The target is a Streptomyces purine catabolism regulatory protein, possibly just one domain of it. Its site is a mostly helical surface near the C-terminus, joined by the start of the chain, and the binder is an 83-residue minibinder that lays two helices against it. Every structure and binding outcome here comes from computer prediction, and none has been measured.

Target sequence: MADLVRSVLVPLQQARGGAQPLLETLTAYFDSGCVAAEAARRLSLSVRAFTYRLERIQHLTGANPADPVHRYTLQTAVIGARLLDWPAKTL

Starting binder sequence: SKRELRREILRAMREIDELIEKVEAGLDEVEILKKNAGDDDAEQIKSLKSILKRQVDTLVQPRKNLKKLKEIVDEKIAEEENN

The predicted pose of the binder on its target:
């Protein structure tokens, strides 16, 4: 499980606030059924700011969260990170 | 909560299984097209088949990892209920 999180999500640590804000972005996105407007609303972000974060995630991880197939690679890793309490706990 | 996480895992596994079934049905349709196609369409059919196979291949590993995650979450729920 740690290897999955390391391979998929550790690149998010390169972001200027660390990985946590981008993980919260992915969680809200998947919880909303991948509806950007709803996820942005839950995070108190404009849709533009939310979309920019999704673009950052795709750039850093190489996986597009909006792709109906690629999303499952990201979603599975996010679930693993939540179970391991990452990034609060080291892998 | 662990129970909410378990529900998320099961939903994702179900969604992946449904998507694989749809893509595999599409591969069956491509085989029918191949039998009925002239030579002019052979390369387009080959490309479509390759795309569909790649989609199935991309879904296999997340499905396996979700199954492992479910086993871990089930163990944690059982431990919490015994305490």
């Amino acid at each position: 499980m740690a290897d999955l999180v390391r391979s998929v999500l550790v690149p998010l640590q390169q972001a200027r606030g660390g990985a946590q804000p981008l993980l919260e972005t992915l969680t809200a996105y998947f919880d909303s059924g991948c509806v950007a407007a709803e996820a942005a609303r839950r995070l108190s972000l404009s849709v533009r700011a939310f979309t920019y974060r999704l673009e950052r995630i795709q750039h850093l991880t190489g996986a597009n969260p909006a792709d109906p197939v690629h999303r499952y690679t990201l979603q599975t890793a996010v679930i693993g990170a939540r179970l391991l309490d990452w990034p609060a706990k080291t892998l | 909560s662990k129970r909410e996480l378990r529900r998320e895992i099961l939903r994702a596994m179900r969604e992946i299984d449904e998507l694989i079934e749809k893509v595999e049905a599409g591969l069956d349709e491509v085989e029918i097209l191949k039998k009925n196609a002239g030579d002019d369409d052979a390369e387009q059919i080959k490309s479509l088949k390759s795309i569909l196979k790649r989609q199935v291949d991309t879904l296999v590993q997340p499905r396996k990892n979700l199954k492992k995650l479910k086993e871990i979450v089930d163990e944690k729920i059982a431990e919490e209920e015994n305490n």

In round 1, grafting I16F onto the starting design is predicted to loosen its grip greatly. Binder I16, in the first helix, rests against target Y72, and with phenylalanine there the complex cannot be modelled with confidence. A rigid ring may be too bulky beside the tyrosine.

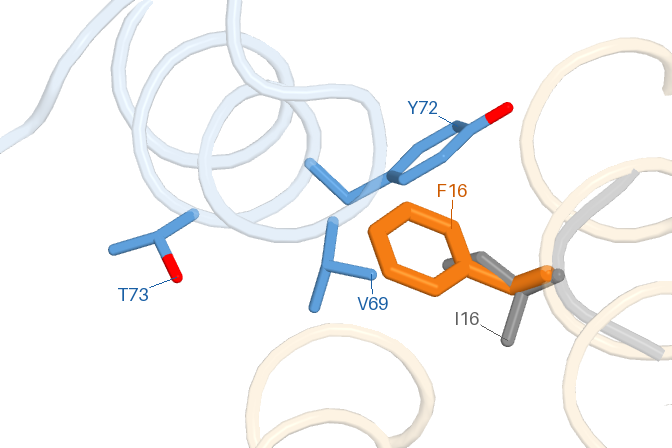
I16F, overlaid on the earlier pose near target V69, Y72 and T73, with the old side chain gray, the new one orange and target residues blue. Dashes in these pictures mark polar contacts in a single prediction; the text goes by what most predictions agree on, which may be fewer bonds.

In round 2, E15T/L59M sharply weakens predicted binding. Binder E15 forms a salt bridge with target R71 and both hydrogen-bonds to and leans on target Y72, while binder L59, in the second helix, covers target V69 and Y72. No reliable pose emerges. Threonine lacks glutamate's charge and reach, but either replacement could be responsible.

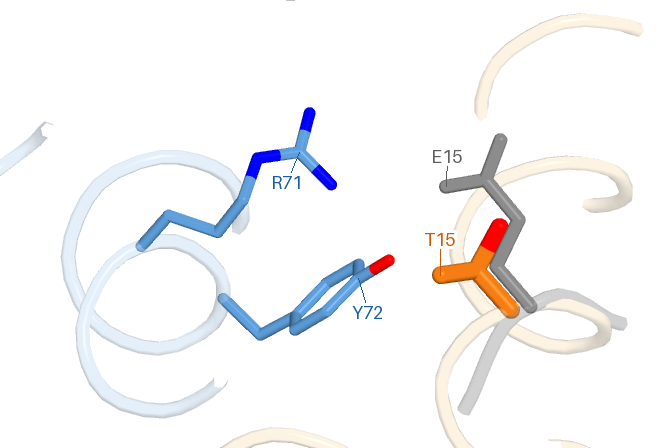
E15T, overlaid on the earlier pose beside target R71 and Y72.

In round 3, the affinity computed for L66Y trails far behind that of the starting design. Binder L66, in the second helix, sits against target T76. The tyrosine variant has no dependable placement, perhaps because a large ring with a hydroxyl fits poorly where a compact, nonpolar leucine lay.

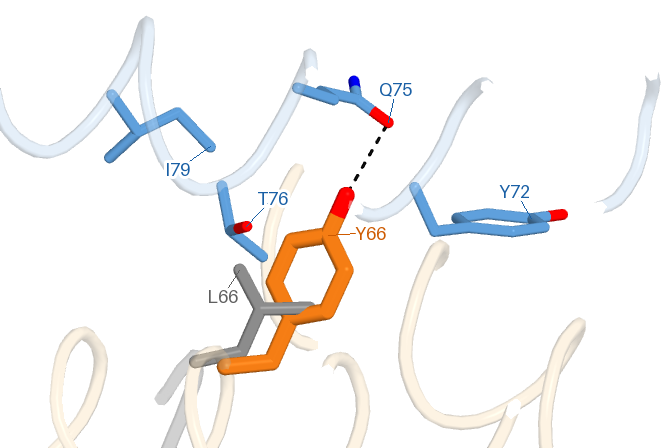
L66Y with target Y72, Q75, T76 and I79.

Round 4 tries L5F, and the expected effect on affinity is strongly detrimental. Near the start of the binder's first helix, L5 touches target I79 and L83. Phenylalanine keeps L83 and reaches target R82 but leaves I79, while binder I72 picks up target M1. The new contacts apparently do not make up for leucine's hydrophobic fit against I79.

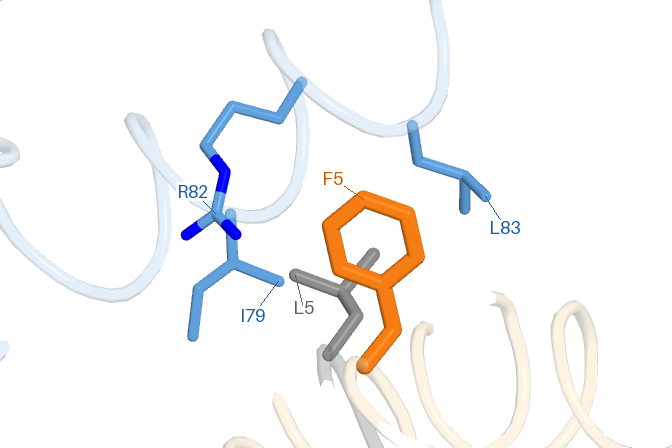
L5F with target I79, R82 and L83.

In round 5, L59M/P62R seems to hurt predicted binding badly. Binder L59 lies on target V69 and Y72, and binder P62 on target Y72 and T73; the variant's position is too uncertain to read contacts from. A long, charged arginine may not fit proline's close quarters, although L59M, shared with round 2, could also be the cause.

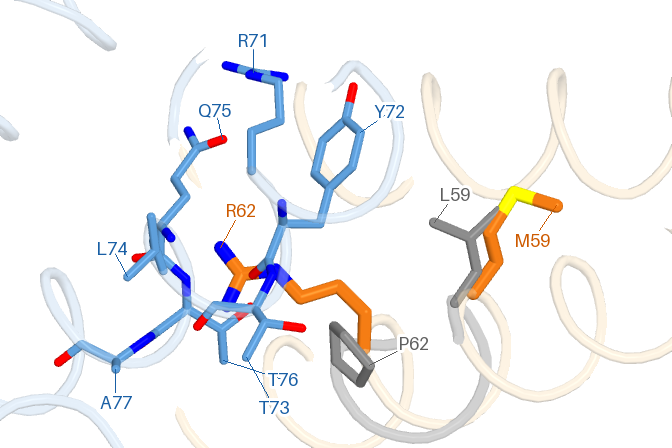
P62R and L59M, overlaid on the earlier pose along target R71 to A77.

In round 6, with E15I/L69F in place, the binder is expected to bind much worse. Isoleucine cannot form binder E15's salt bridge or hydrogen bond, and phenylalanine enlarges binder L69, which meets target M1, I79 and G80. No trustworthy pose results. Losing the glutamate is a plausible cause, as in round 2, but the two replacements are not separated.

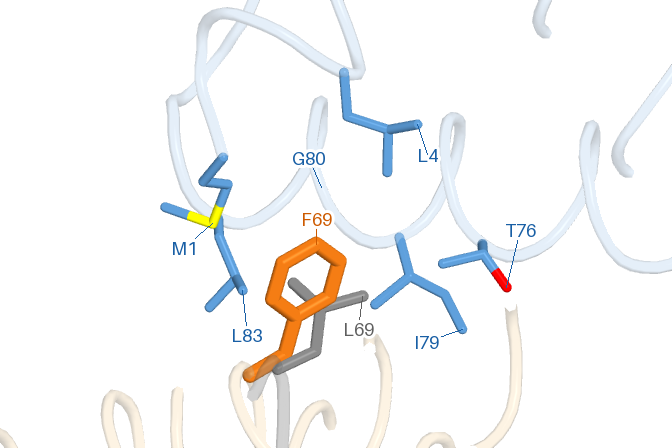
L69F with target M1, L4, T76, I79, G80 and L83.

In round 7, introducing V73A improves the modelled grip on the target. Binder position 73, late in the second helix, touches target L83 as either valine or alanine. Binder L69 now reaches target L83 too, and binder I72 reaches target M1, so the smaller, helix-favoring side chain may let its neighbors settle closer. V73A is carried forward.

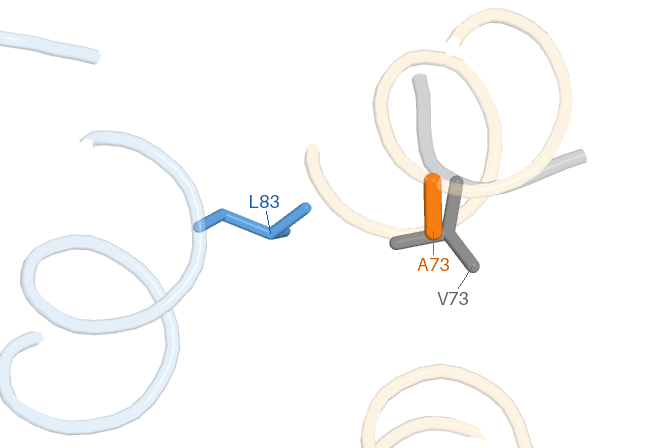
V73A beside target L83.

In round 8, K76N greatly loosens predicted binding relative to the best design so far. Binder K76 lies against target L83, presumably through the nonpolar stretch of its side chain, whereas the shorter asparagine only grazes it. That lost cover may matter in this design. The replacement is dropped.

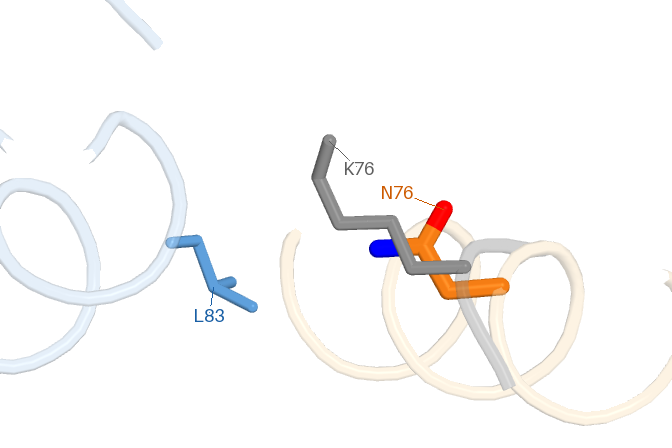
K76N beside target L83.

In round 9, the predicted affinity of L5F/I9L/K76E falls well short of the best design so far. Here binder L5 contacts target R82 and L83, binder I9 contacts target I79, and binder K76 contacts target L83. Altering all three leaves no credible pose. L5F has already fared poorly alone, so little can be concluded about the other two.

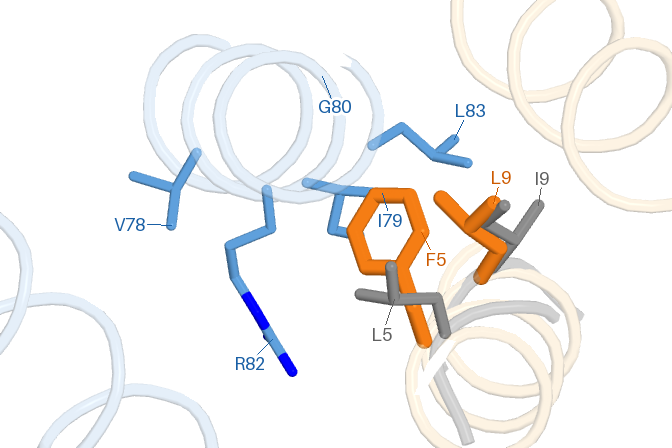
L5F and I9L, overlaid on the earlier pose near target I79, R82 and L83.

Round 10 tries I32S/L69F, with a beneficial effect on computed affinity. Binder position 32, in the first helix, has no lasting target contact in either form. At binder position 69, phenylalanine keeps leucine's contacts with target M1, T76, G80 and L83 and trades target I79 for L4; binder K76 comes off target L83.

A flat ring could suit the space over target G80, which has no side chain, although I32S may contribute indirectly. The result also points toward E15I as the problem in round 6, albeit in a different background. Both replacements are kept.

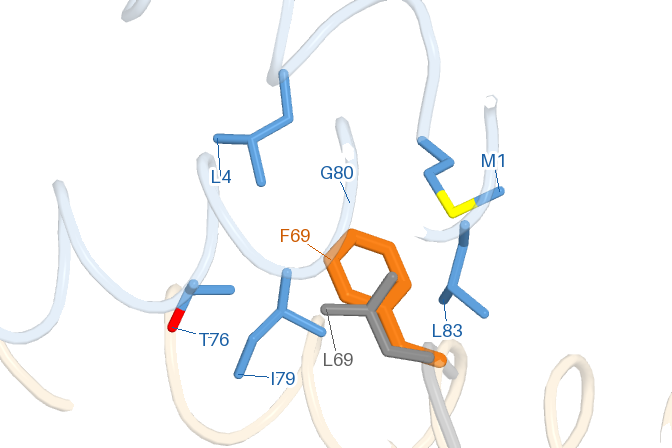
L69F among target M1, L4, T76, I79, G80 and L83.

In round 11, L66R/A73L appears to hurt considerably in the prediction. Binder L66 rests on target T76, binder A73 by now only brushes target L83, and the variant cannot be placed reliably. Arginine brings bulk and charge to a nonpolar contact, echoing the trouble with tyrosine there, but the larger side chain at 73 may share the blame.

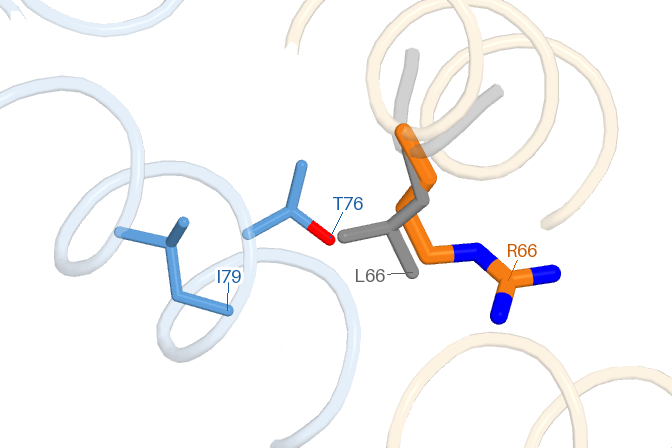
L66R with target T76 and I79.

In round 12, with A12V/G26A/N65A in place, the binder is predicted to bind better. In the first helix, binder A12 hardly reaches target Y72 and Q75, while valine nestles against both. Binder position 26 stays clear of the target, and binder position 65, in the second helix, touches target L4 before and after. Binder E8, L19 and P62 gain contact with target I79, Y72 and T73 respectively, and binder F69 leaves target L4.

Valine probably fills a gap, and the alanines may steady the helices, but no variant isolates these effects. All three replacements are carried forward.

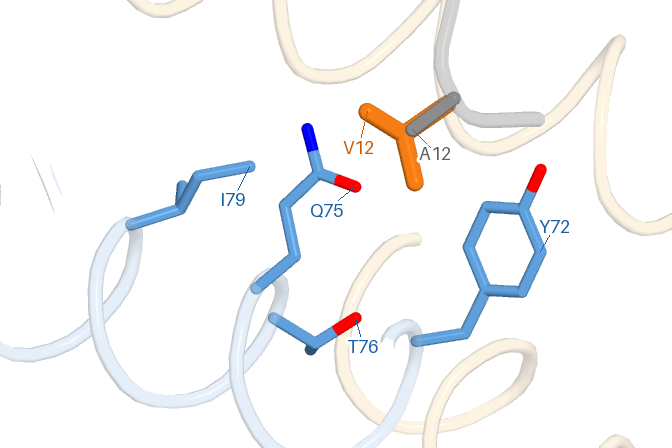
A12V with target Y72, Q75, T76 and I79.

In round 13, adding T58W/F69H to the best design so far loosens its predicted grip substantially. At binder position 58, tryptophan retains threonine's contact with target V69 and also touches and hydrogen-bonds to target H70. At binder position 69, histidine keeps target T76, G80 and L83, adds target M1 and I79, and hydrogen-bonds to the backbone of T76 and G80. Binder I72 loses target L83. The added contacts do not explain the decline, though burying a polar ring may be costly.

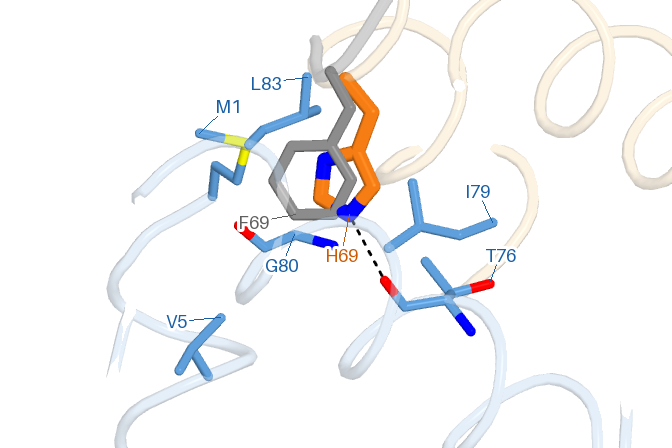
F69H with target M1, V5, T76, I79, G80 and L83.

In round 14, A73V leaves modelled binding about the same. Valine restores a firmer contact with target L83, while binder L5 loses target R82. The advantage alanine showed in round 7 thus seems to depend on the surrounding design. Alanine stays.

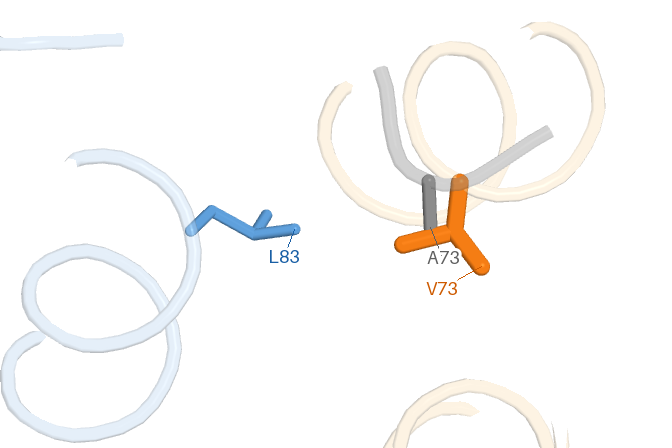
A73V beside target L83.

In round 15, the affinity expected with K76N roughly equals that of the best design so far. Binder K76 is back against target L83 in this design, and asparagine again barely reaches it; binder I72 also loses L83. The contacts do not explain the contrast with round 8, but the replacements adopted since may make the binder less reliant on this edge. Lysine stays.

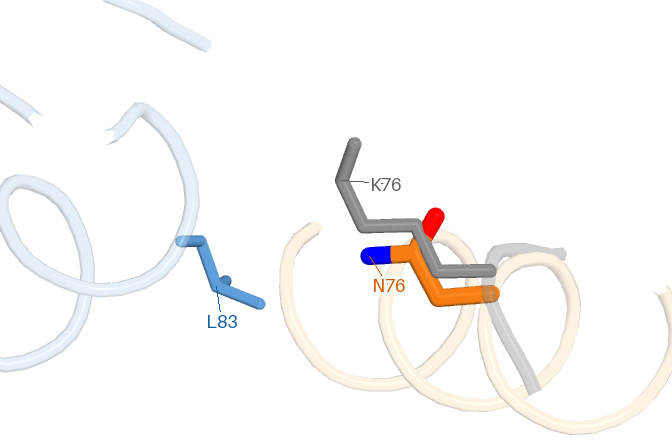
K76N beside target L83.

Round 16 tries F69H alone, and the predicted effect on affinity is detrimental. Histidine makes the same added contacts and backbone hydrogen bonds as in round 13, and binder I72 again loses target L83. Those bonds probably fail to repay the cost of removing a polar ring from water onto a hydrophobic patch. The steeper fall in round 13 suggests that T58W adds a penalty of its own. Phenylalanine stays.

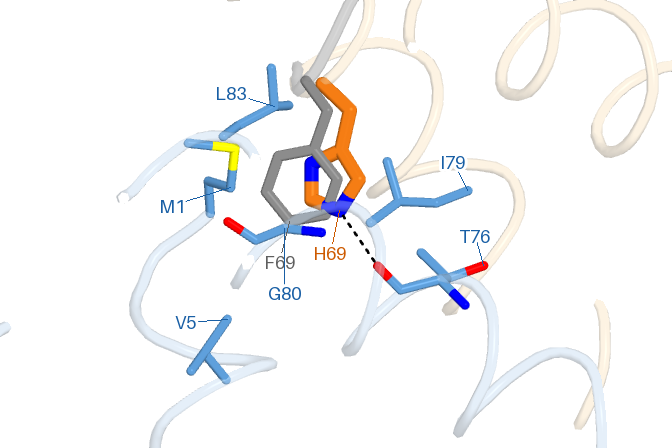
F69H among target M1, V5, T76, I79, G80 and L83.

The best design overall is that of round 12, carrying A12V/G26A/I32S/N65A/L69F/V73A. Its interface is modelled with confidence, and it is predicted to bind far better than the starting design.

Final binder sequence: SKRELRREILRVMREIDELIEKVEAALDEVESLKKNAGDDDAEQIKSLKSILKRQVDTLVQPRKALKKFKEIADEKIAEEENN

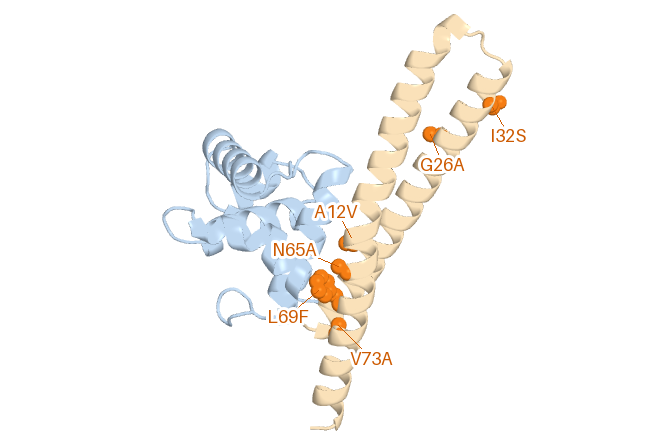
The final complex, with the target pale blue, the binder pale orange and side chains that differ from the start as orange spheres.

The predictions favor a mostly hydrophobic, closely fitted interface. Around target V69 and Y72, the favored design has compact nonpolar side chains at binder V12, I16, L19, L59 and P62, with binder E15 pairing with target R71 and hydrogen-bonding to Y72. Along target T76, I79, G80 and L83, it has aliphatic binder L5, I9, L66 and I72 and a nonpolar ring at binder 69, while binder E8 forms a salt bridge with target R82. Alanine or valine serves at binder 73, and the need for lysine at binder 76 depends on context.

The predictions argue against aromatic bulk at binder 5, 16 and 66, and against histidine at binder 69 despite its extra hydrogen bonds. Less certainly, since these come only in combinations, they disfavor losing binder E15, methionine at binder 59, tryptophan at binder 58, and arginine at binder 62 or 66.